# Nanobody designs against a single-stranded DNA-binding protein

The target is a single-stranded DNA-binding protein from Alphaproteobacteria.

Target sequence: MNNVNLAGRVAKDPETRGAVTTLIVATDRVKLRDGKTYVDDATGYTAKETEFHKVTCFNGLGKAGASRKKGDVVAITGRLHYSSWEDRDGVTRYGCEIIADKIDFF

Starting nanobody, numbered sequentially rather than by an antibody scheme: QLQLVESGGGLVQAGGSLRLSCTASGSTKSMGWFRQGPGKEREFVAVIRVSDGIPYYVDSVKGRFTISRDNAKNTLYLQMNSLKSEDTAVYYCAARSAYSDDKTSYWGKGTRVTVSS

Co-folded model of the target and the binder:
Amino acid sequence: MNNVNLAGRVAKDPETRGAVTTLIVATDRVKLRDGKTYVDDATGYTAKETEFHKVTCFNGLGKAGASRKKGDVVAITGRLHYSSWEDRDGVTRYGCEIIADKIDFF
Amino acid sequence: QLQLVESGGGLVQAGGSLRLSCTASGSTKSMGWFRQGPGKEREFVAVIRVSDGIPYYVDSVKGRFTISRDNAKNTLYLQMNSLKSEDTAVYYCAARSAYSDDKTSYWGKGTRVTVSS
Repeated sequence: MNNVNLAGRVAKDPETRGAVTTLIVATDRVKLRDGKTYVDDATGYTAKETEFHKVTCFNGLGKAGASRKKGDVVAITGRLHYSSWEDRDGVTRYGCEIIADKIDFF
Repeated sequence: QLQLVESGGGLVQAGGSLRLSCTASGSTKSMGWFRQGPGKEREFVAVIRVSDGIPYYVDSVKGRFTISRDNAKNTLYLQMNSLKSEDTAVYYCAARSAYSDDKTSYWGKGTRVTVSS
């Protein structure tokens, strides 16, 4: 089974090429110290970190994704997809993306 | 055309609980709770896809807040437990209409939650 569920906000305006739209979705995760949450001294709030997820949307989902804007909240069901390629210097590079199966907008 | 009415906000001591309600005037395909704290941008708190009932939470409320929906009443709930002062915010209900042509996100007027120490 290869199944991803996440919800977050669109971090920048979508990129569309033909029937394919790419979203960058930001999610926050609470940081722990000794298994407990703690307050970030610089902000006065619970410490957190943000992660950015590449989400690829095909066909009808690609069209729906293309109408989104930075700041929109999305919920995604999809699957992980790993890829590799060589850059112009012959170095192998690796990527990870989420291929969307369902997208809900808020 | 879609109207959302929130209720259940108020003043509560830290560690306490509140339950928010939001009733929609029509069919929805997605609903959620959002909040805006003092001096902060609005953030999502919890969202639910009406078709399958799968909930999603911002990490800071996971394990403390529970989103649920009564499909027969078109009512969305947010059970808030173990409240912290950082949960102080205006809480908004938001929804998308079930109609495919309507791309509008609808918002309630908000309900204030104040958590005192």

All structures and binding changes here come from computer predictions for each variant, not from measurements.

## Design 1

Q: The starting binder cannot be placed reliably on the target, so its Tyr56, Arg96 and Ser105 have no assigned contacts. In which direction does binding move with Y56R, R96N and S105D?

A: Downward: predicted binding deteriorates. This variant's placement is also uncertain, so contacts cannot explain why. The starting sequence remains the best design so far.

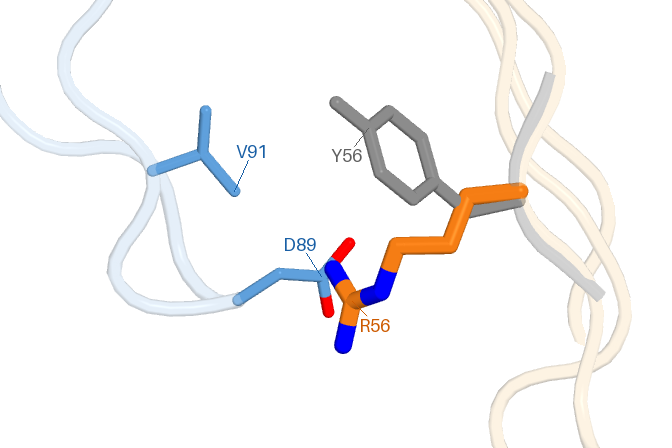
Y56R near target Asp89 and Val91, with the old binder laid onto the new pose (old side chain gray, new one orange, target residues blue). The close-ups each come from a single predicted structure, whose polar contacts are dashed; only those that persist from model to model count as bonds in the text.

## Design 2

Q: Binder Ser30 likewise has no known partner. What happens to binding when the binder carries S30L?

A: Binding is predicted to improve, and S30L is carried forward. A well-defined complex emerges, with binder Leu30 against Asp104, Phe105 and Phe106 at the end of the target chain. Leucine probably gives the aromatic rings a nonpolar surface that small, polar serine cannot.

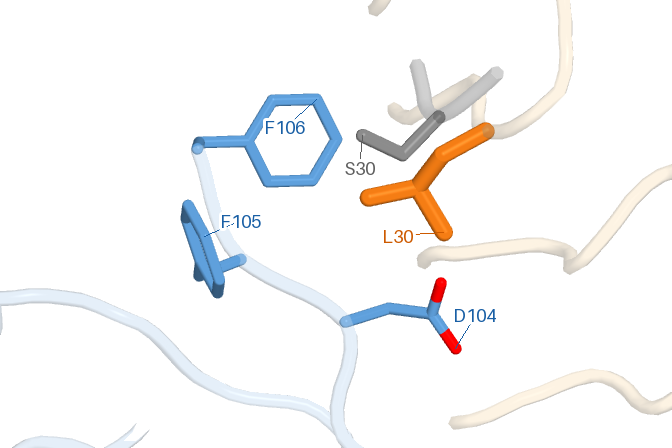
S30L beside target Asp104, Phe105 and Phe106.

## Design 3

Q: Binder Leu30 touches target Asp104, Phe105 and Phe106. Binder Tyr56 lies on the target's strands at Asn5, Leu6, Ala7 and Ala75, hydrogen-bonding to Thr77. Do L30I and Y56R make the binder stickier?

A: No, it is predicted to be about equally sticky, and neither change is kept. Ile30 loses target Phe105, while Arg56 hydrogen-bonds to target Asn5 and Thr77 and touches Ala7. Contacts also come and go elsewhere, so gains and losses may cancel.

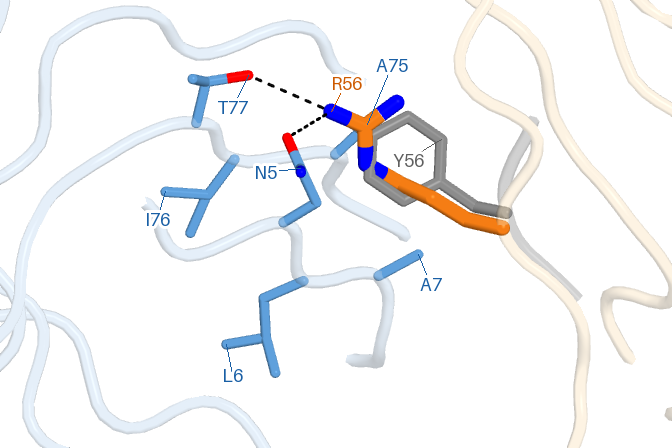
Y56R among target Asn5, Ala7, Ala75 and Thr77.

## Design 4

Q: Binder Tyr99 has no consistent target contact, and binder Ser105 only grazes target Phe106. True or false: Y99N with S105T would cost some binding.

A: False; the design gains predicted binding, and both changes are kept. Asn99 has no consistent contact either, but Thr105 rests against target Phe106. Threonine's extra methyl group may help, though the credit cannot be divided between the changes.

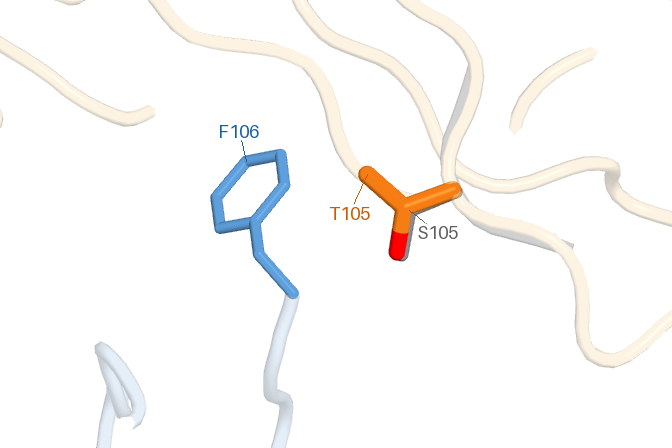
S105T next to target Phe106.

## Design 5

Q: Binder Leu30 meets target Asp104, Phe105 and Phe106, and binder Thr105 shares that last ring. Which way does binding move with L30S and T105S?

A: Sharply downward, by prediction, so both reversions are dropped. Ser30 hydrogen-bonds to the backbone of target Phe105 and still meets Phe106, but binder Ser105 only brushes Phe106, and binder Phe34 and Ala94 leave it. Thinner nonpolar cover on this ring is a likely cause.

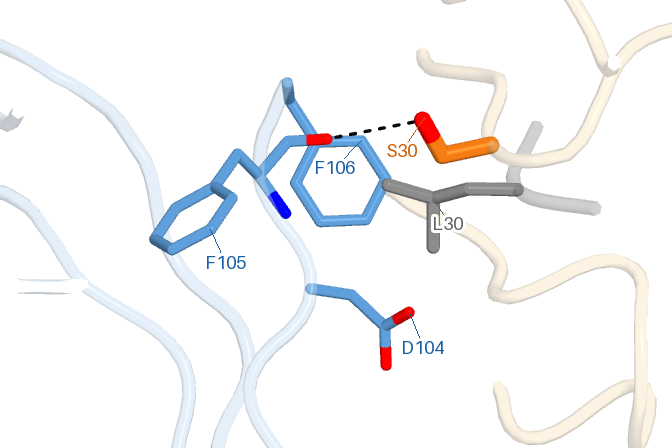
L30S beside target Asp104, Phe105 and Phe106.

## Design 6

Q: Binder Gly32 just reaches target Phe106, while binder Tyr56 covers the target's strands and hydrogen-bonds to Thr77. What happens to binding with G32Q and Y56L?

A: Predicted binding deteriorates greatly, no reliable complex forms, and the pair is discarded. Glutamine may crowd target Phe106, and leucine lacks tyrosine's hydrogen-bonding hydroxyl. Either could be responsible.

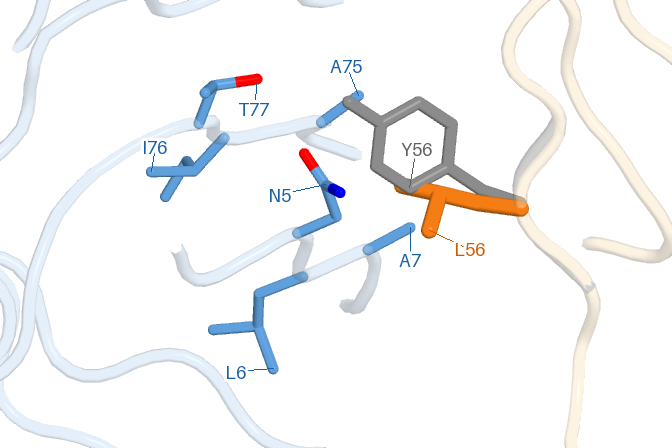
Y56L near target Asn5, Ala7, Ala75 and Thr77, with the variant laid onto the earlier pose.

## Design 7

Q: Binder Asp101, in the third binding loop, makes no lasting target contact. Does D101Y make the binder stickier?

A: No, it is about equally sticky as modelled, and Asp101 stays. Tyr101 finds no partner either, which probably explains why trading a charge for a ring matters so little.

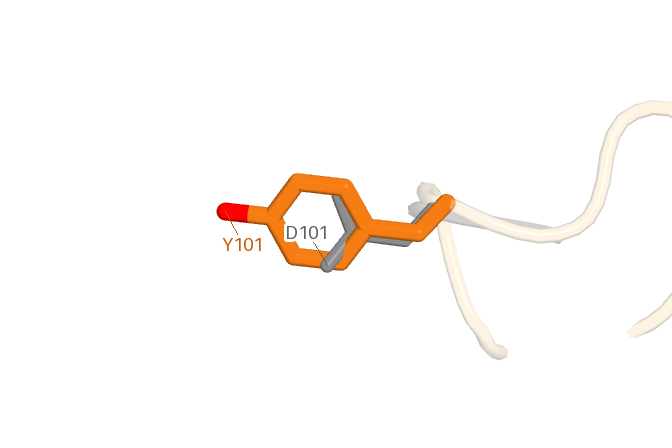
D101Y, with no target residue close enough to draw.

## Design 8

Q: Binder Met31 lightly touches target Phe106. True or false: M31V would cost some binding.

A: False; predicted binding is retained, though the change is not adopted. Val31 touches the ring just as lightly, and binder Ile54 picks up target Asn5. Both methionine and valine appear peripheral here.

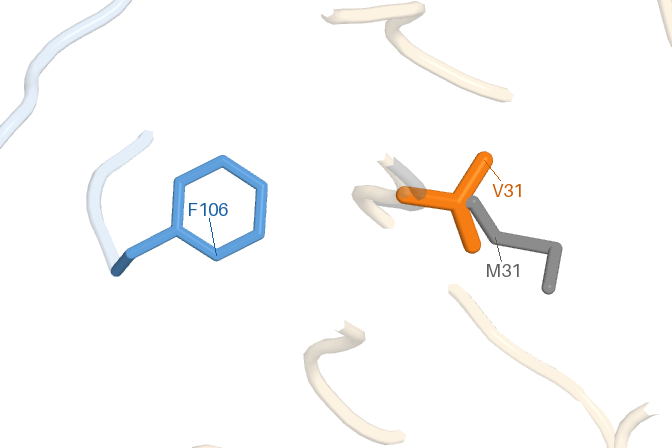
M31V near target Phe106.

## Design 9

Q: Binder Arg49 hydrogen-bonds to target Thr77, forms a salt bridge with target Asp104 and lies against the like-charged target Lys102. Binder Leu30 and Thr105 both touch target Phe106. In which direction do L30V, R49N and T105L move binding?

A: Steeply downward in the prediction, and none is kept. No dependable placement remains to inspect. Asparagine cannot supply the salt bridge, and the other changes may spoil the fit around target Phe106.

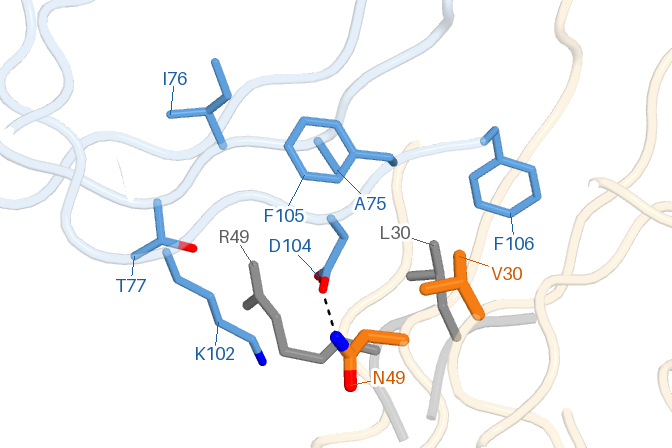
R49N and L30V with target Thr77, Lys102, Asp104, Phe105 and Phe106.

## Design 10

Q: Binder Gly32 makes only glancing contact with target Phe106. What happens to binding with G32Y alone?

A: Binding is expected to deteriorate severely, so glycine stays. The binder no longer has a well-defined position on the target. Glycine probably leaves room for target Phe106 that a bulky side chain would fill, which also fits Design 6.

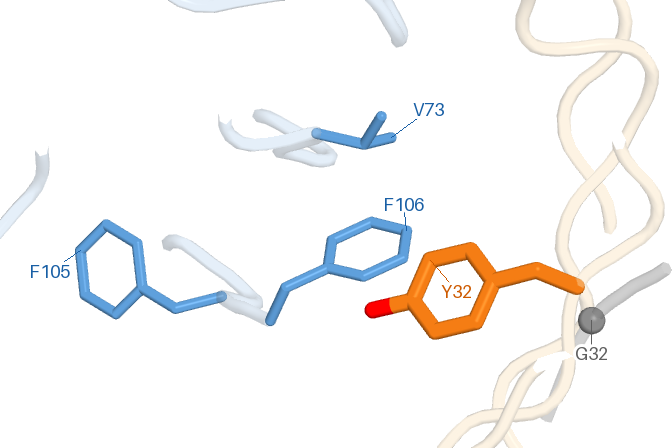
G32Y with target Val73, Phe105 and Phe106.

## Design 11

Q: Neither Ser100 nor Lys103 of the binder consistently touches the target. Do S100Y and K103D make it stickier?

A: No, it is predicted to be less sticky, and both are dropped. Tyr100 finds no lasting partner, and Asp103 merely skims target Phe105. These contacts do not explain the decline.

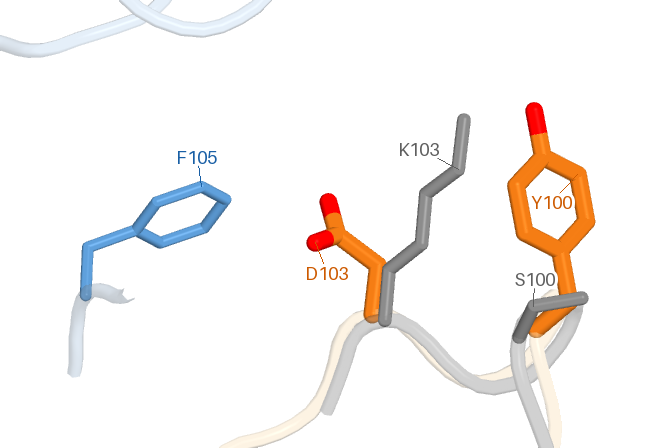
K103D and S100Y with target Phe105.

## Design 12

Q: Binder Ser100, Lys103 and Thr104 all lack regular target contacts. True or false: S100E, K103P and T104R would cost some binding.

A: False; the binder gains predicted binding and becomes the best design so far. Glu100 forms a salt bridge with target Lys102, despite lying near the negative target Asp104. Binder Pro103 and Arg104 have no regular partners.

The binder also shifts: its Lys29 forms a salt bridge with target Asp104, and its Val47 replaces its Phe34 against target Val73. Better charge pairing may help, as may stiffening of the loop by proline, but no change is tested alone.

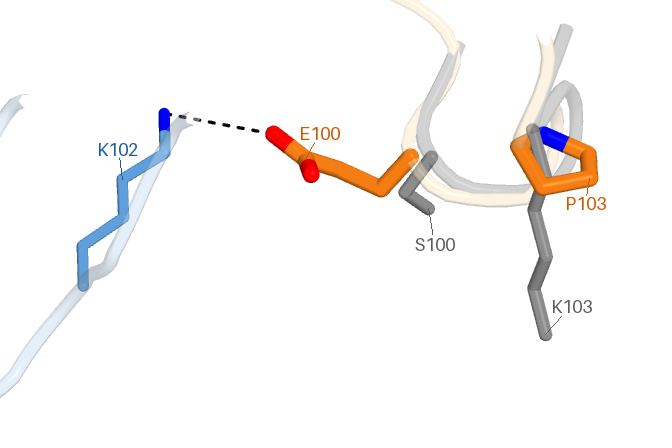
S100E and K103P with target Lys102, the old binder laid onto the new pose.

## Design 13

Q: Binder Lys29 and Arg49 both pair with target Asp104, and Arg49 also hydrogen-bonds to target Asn5, Thr77 and the Ile76 backbone. Binder Ile54 touches target Asn5. Which way does binding go with K29R, R49N and I54V?

A: Downward: computed binding deteriorates greatly, and the changes are discarded. Arg29 keeps the salt bridge and Val54 keeps its contact, but Asn49 only hydrogen-bonds to target Lys102. The binder moves, taking its Tyr56 off target Gly8 and Arg9. Losing the Arg49 network is a plausible cause, though not an isolated one.

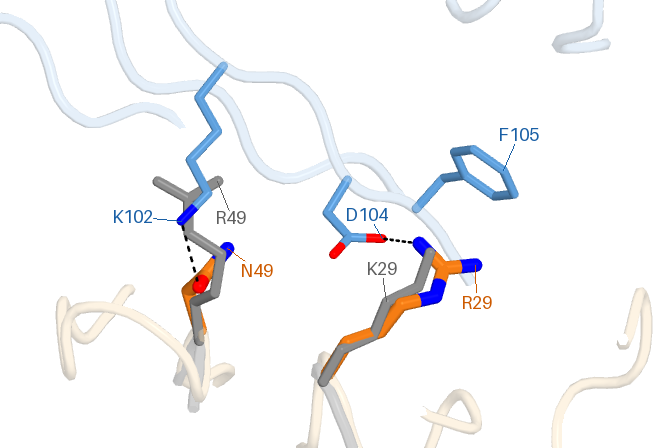
R49N and K29R with target Lys102, Asp104 and Phe105, the old binder laid onto the new pose.

## Design 14

Q: Binder Asn99 has no persistent contact with the target. What happens to binding with N99S?

A: Predicted binding falls sharply, so Asn99 stays. Ser99 has no persistent contact either, yet binder Tyr56 loses its hydrogen bond to target Asp28, and binder Asp59 and Ser60 leave target Tyr45. Asparagine may support the loop's shape, but direct contacts offer no explanation.

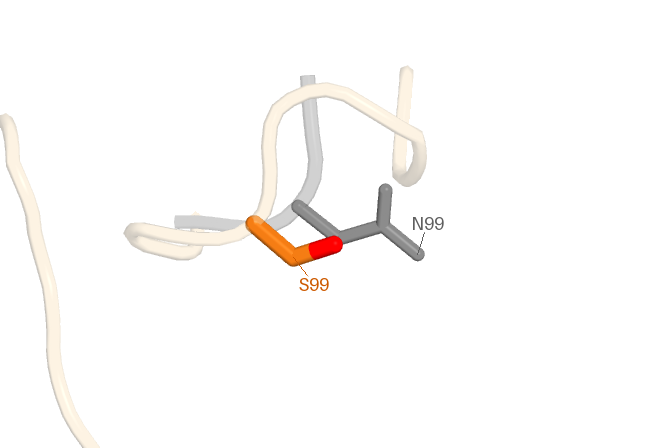
N99S, with no target residue near enough to show.

## Design 15

Q: Binder Arg49 links target Asn5, Ile76, Thr77 and Asp104. Binder Tyr56 covers target Ala7, Gly8, Arg9 and Val73 and hydrogen-bonds to Asp28. Binder Arg96 contacts target Phe105 and Phe106. Do R49Y, Y56K and R96V make the binder stickier?

A: No, it is far less sticky as modelled, and none is kept. In a shifted complex, Tyr49 meets target Lys102 and Asp104 without a salt bridge, Lys56 reaches target Asn5, Ala7 and Ala75, and Val96 only grazes target Phe105. Several anchors change together, so the blame may be shared.

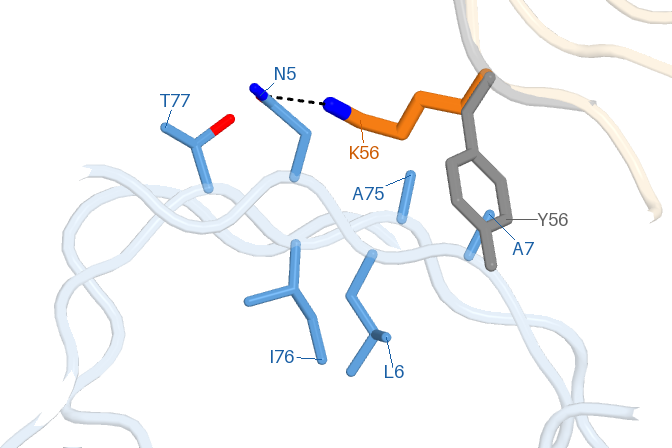
Y56K with target Asn5, Ala7 and Ala75, the old binder laid onto the new pose.

## Design 16

Q: Binder Arg96 hydrogen-bonds to the backbone of target Phe105 and lies against Phe106. True or false: R96W would cost some binding.

A: True, much of the predicted binding is lost, and Arg96 stays. The variant cannot be placed with confidence. Rigid, bulky tryptophan probably cannot match arginine's pairing of a flexible stem with a hydrogen-bonding tip.

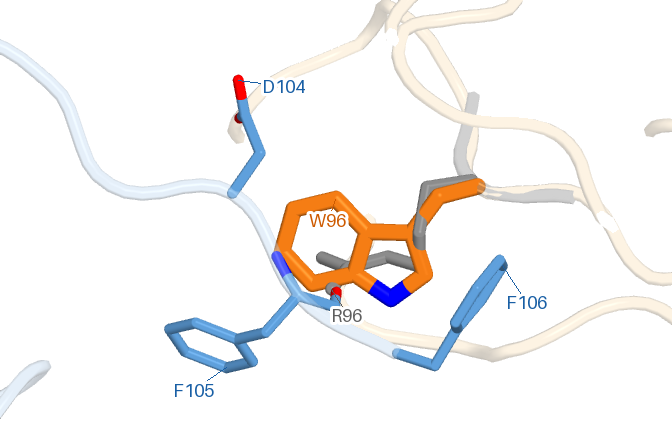
R96W near target Asp104, Phe105 and Phe106, with the variant laid onto the earlier pose.

## Design 17

Q: Binder Lys29 pairs with target Asp104, binder Leu30 spans target Asp104 to Phe106, and binder Pro103 has no regular partner. In which direction do K29R, L30I and P103K move binding?

A: Downward: predicted binding deteriorates, and the changes are dropped. Arg29 loses the salt bridge, Ile30 loses target Phe105, and Lys103 has no regular partner. The binder shifts, drawing its Arg49 off target Ala75 and Ile76. Ile30 and Arg29 keep most of their contacts in Designs 3 and 13, so the combination or the loss of proline may matter.

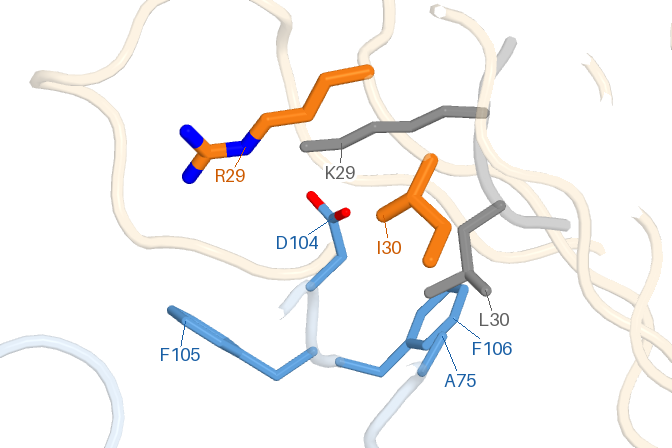
L30I and K29R with target Ala75, Asp104, Phe105 and Phe106.

## Design 18

Q: Binder Tyr56 lies across target Ala7 to Arg9 and Val73 and hydrogen-bonds to Asp28, while binder Thr105 touches target Phe106. What happens to binding with Y56S and T105M?

A: Binding is expected to deteriorate greatly, and neither is kept. No trustworthy complex emerges. Serine is probably too small to cover the strands, and methionine may be too long beside target Phe106.

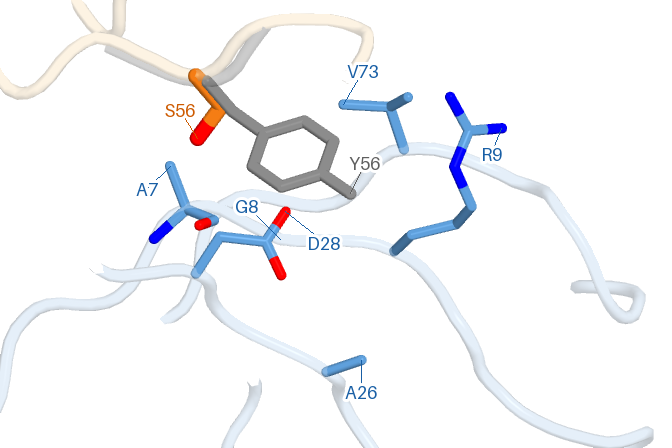
Y56S near target Ala7, Gly8, Arg9, Asp28 and Val73, with the variant laid onto the earlier pose.

## Design 19

Q: Binder Leu30 touches target Asp104 to Phe106, binder Gly32 skims that last ring, and binder Tyr56 covers the target's strands around Ala7. Do L30V, G32A and Y56A make the binder stickier?

A: No, it is predicted to be far less sticky, leaving the best design so far unchanged. The binder shifts, and although Ala32 rests on target Phe106, Val30 loses target Phe105 and Ala56 scarcely reaches target Ala7. The lost packing probably outweighs the gain.

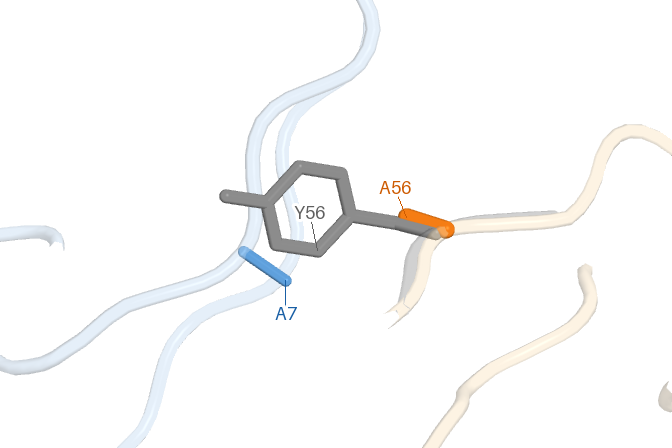
Y56A with target Ala7, the old binder laid onto the new pose.

## The best design overall

Design 12 is the best, with far better predicted binding than the start and a confidently modelled interface. It carries S30L, Y99N, S100E, K103P, T104R and S105T.

Final sequence: QLQLVESGGGLVQAGGSLRLSCTASGSTKLMGWFRQGPGKEREFVAVIRVSDGIPYYVDSVKGRFTISRDNAKNTLYLQMNSLKSEDTAVYYCAARSANEDDPRTYWGKGTRVTVSS

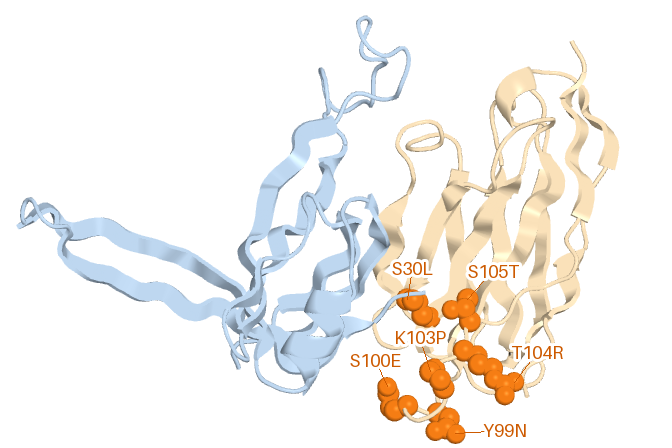
The whole final complex, with the target pale blue, the binder pale orange and side chains that differ from the start as orange spheres.

## What this target wants from a binder

The predictions favor a snug, largely nonpolar seat for target Phe106, formed by binder Leu30, Phe34, Val47, Ala94, Arg96 and Thr105. Single changes support leucine over serine at binder position 30, glycine over tyrosine at 32 and arginine over tryptophan at 96.

On the target's strands, they favor large hydrogen-bonding side chains: binder Arg49 and Tyr56, although arginine at 56 is tolerated in one earlier combination. They also favor complementary charges, with binder Lys29 and Arg49 facing target Asp104 and binder Glu100 facing target Lys102. Binder Asp59 and Lys62 pair with target Lys48 and Asp28 respectively, but are never varied.

The predictions argue against bulk at binder position 32 and against shrinking positions 30, 49 or 56, though the evidence for the last two comes only from combined changes. They also favor keeping binder Asn99, which shows that a residue can matter without steadily touching the target.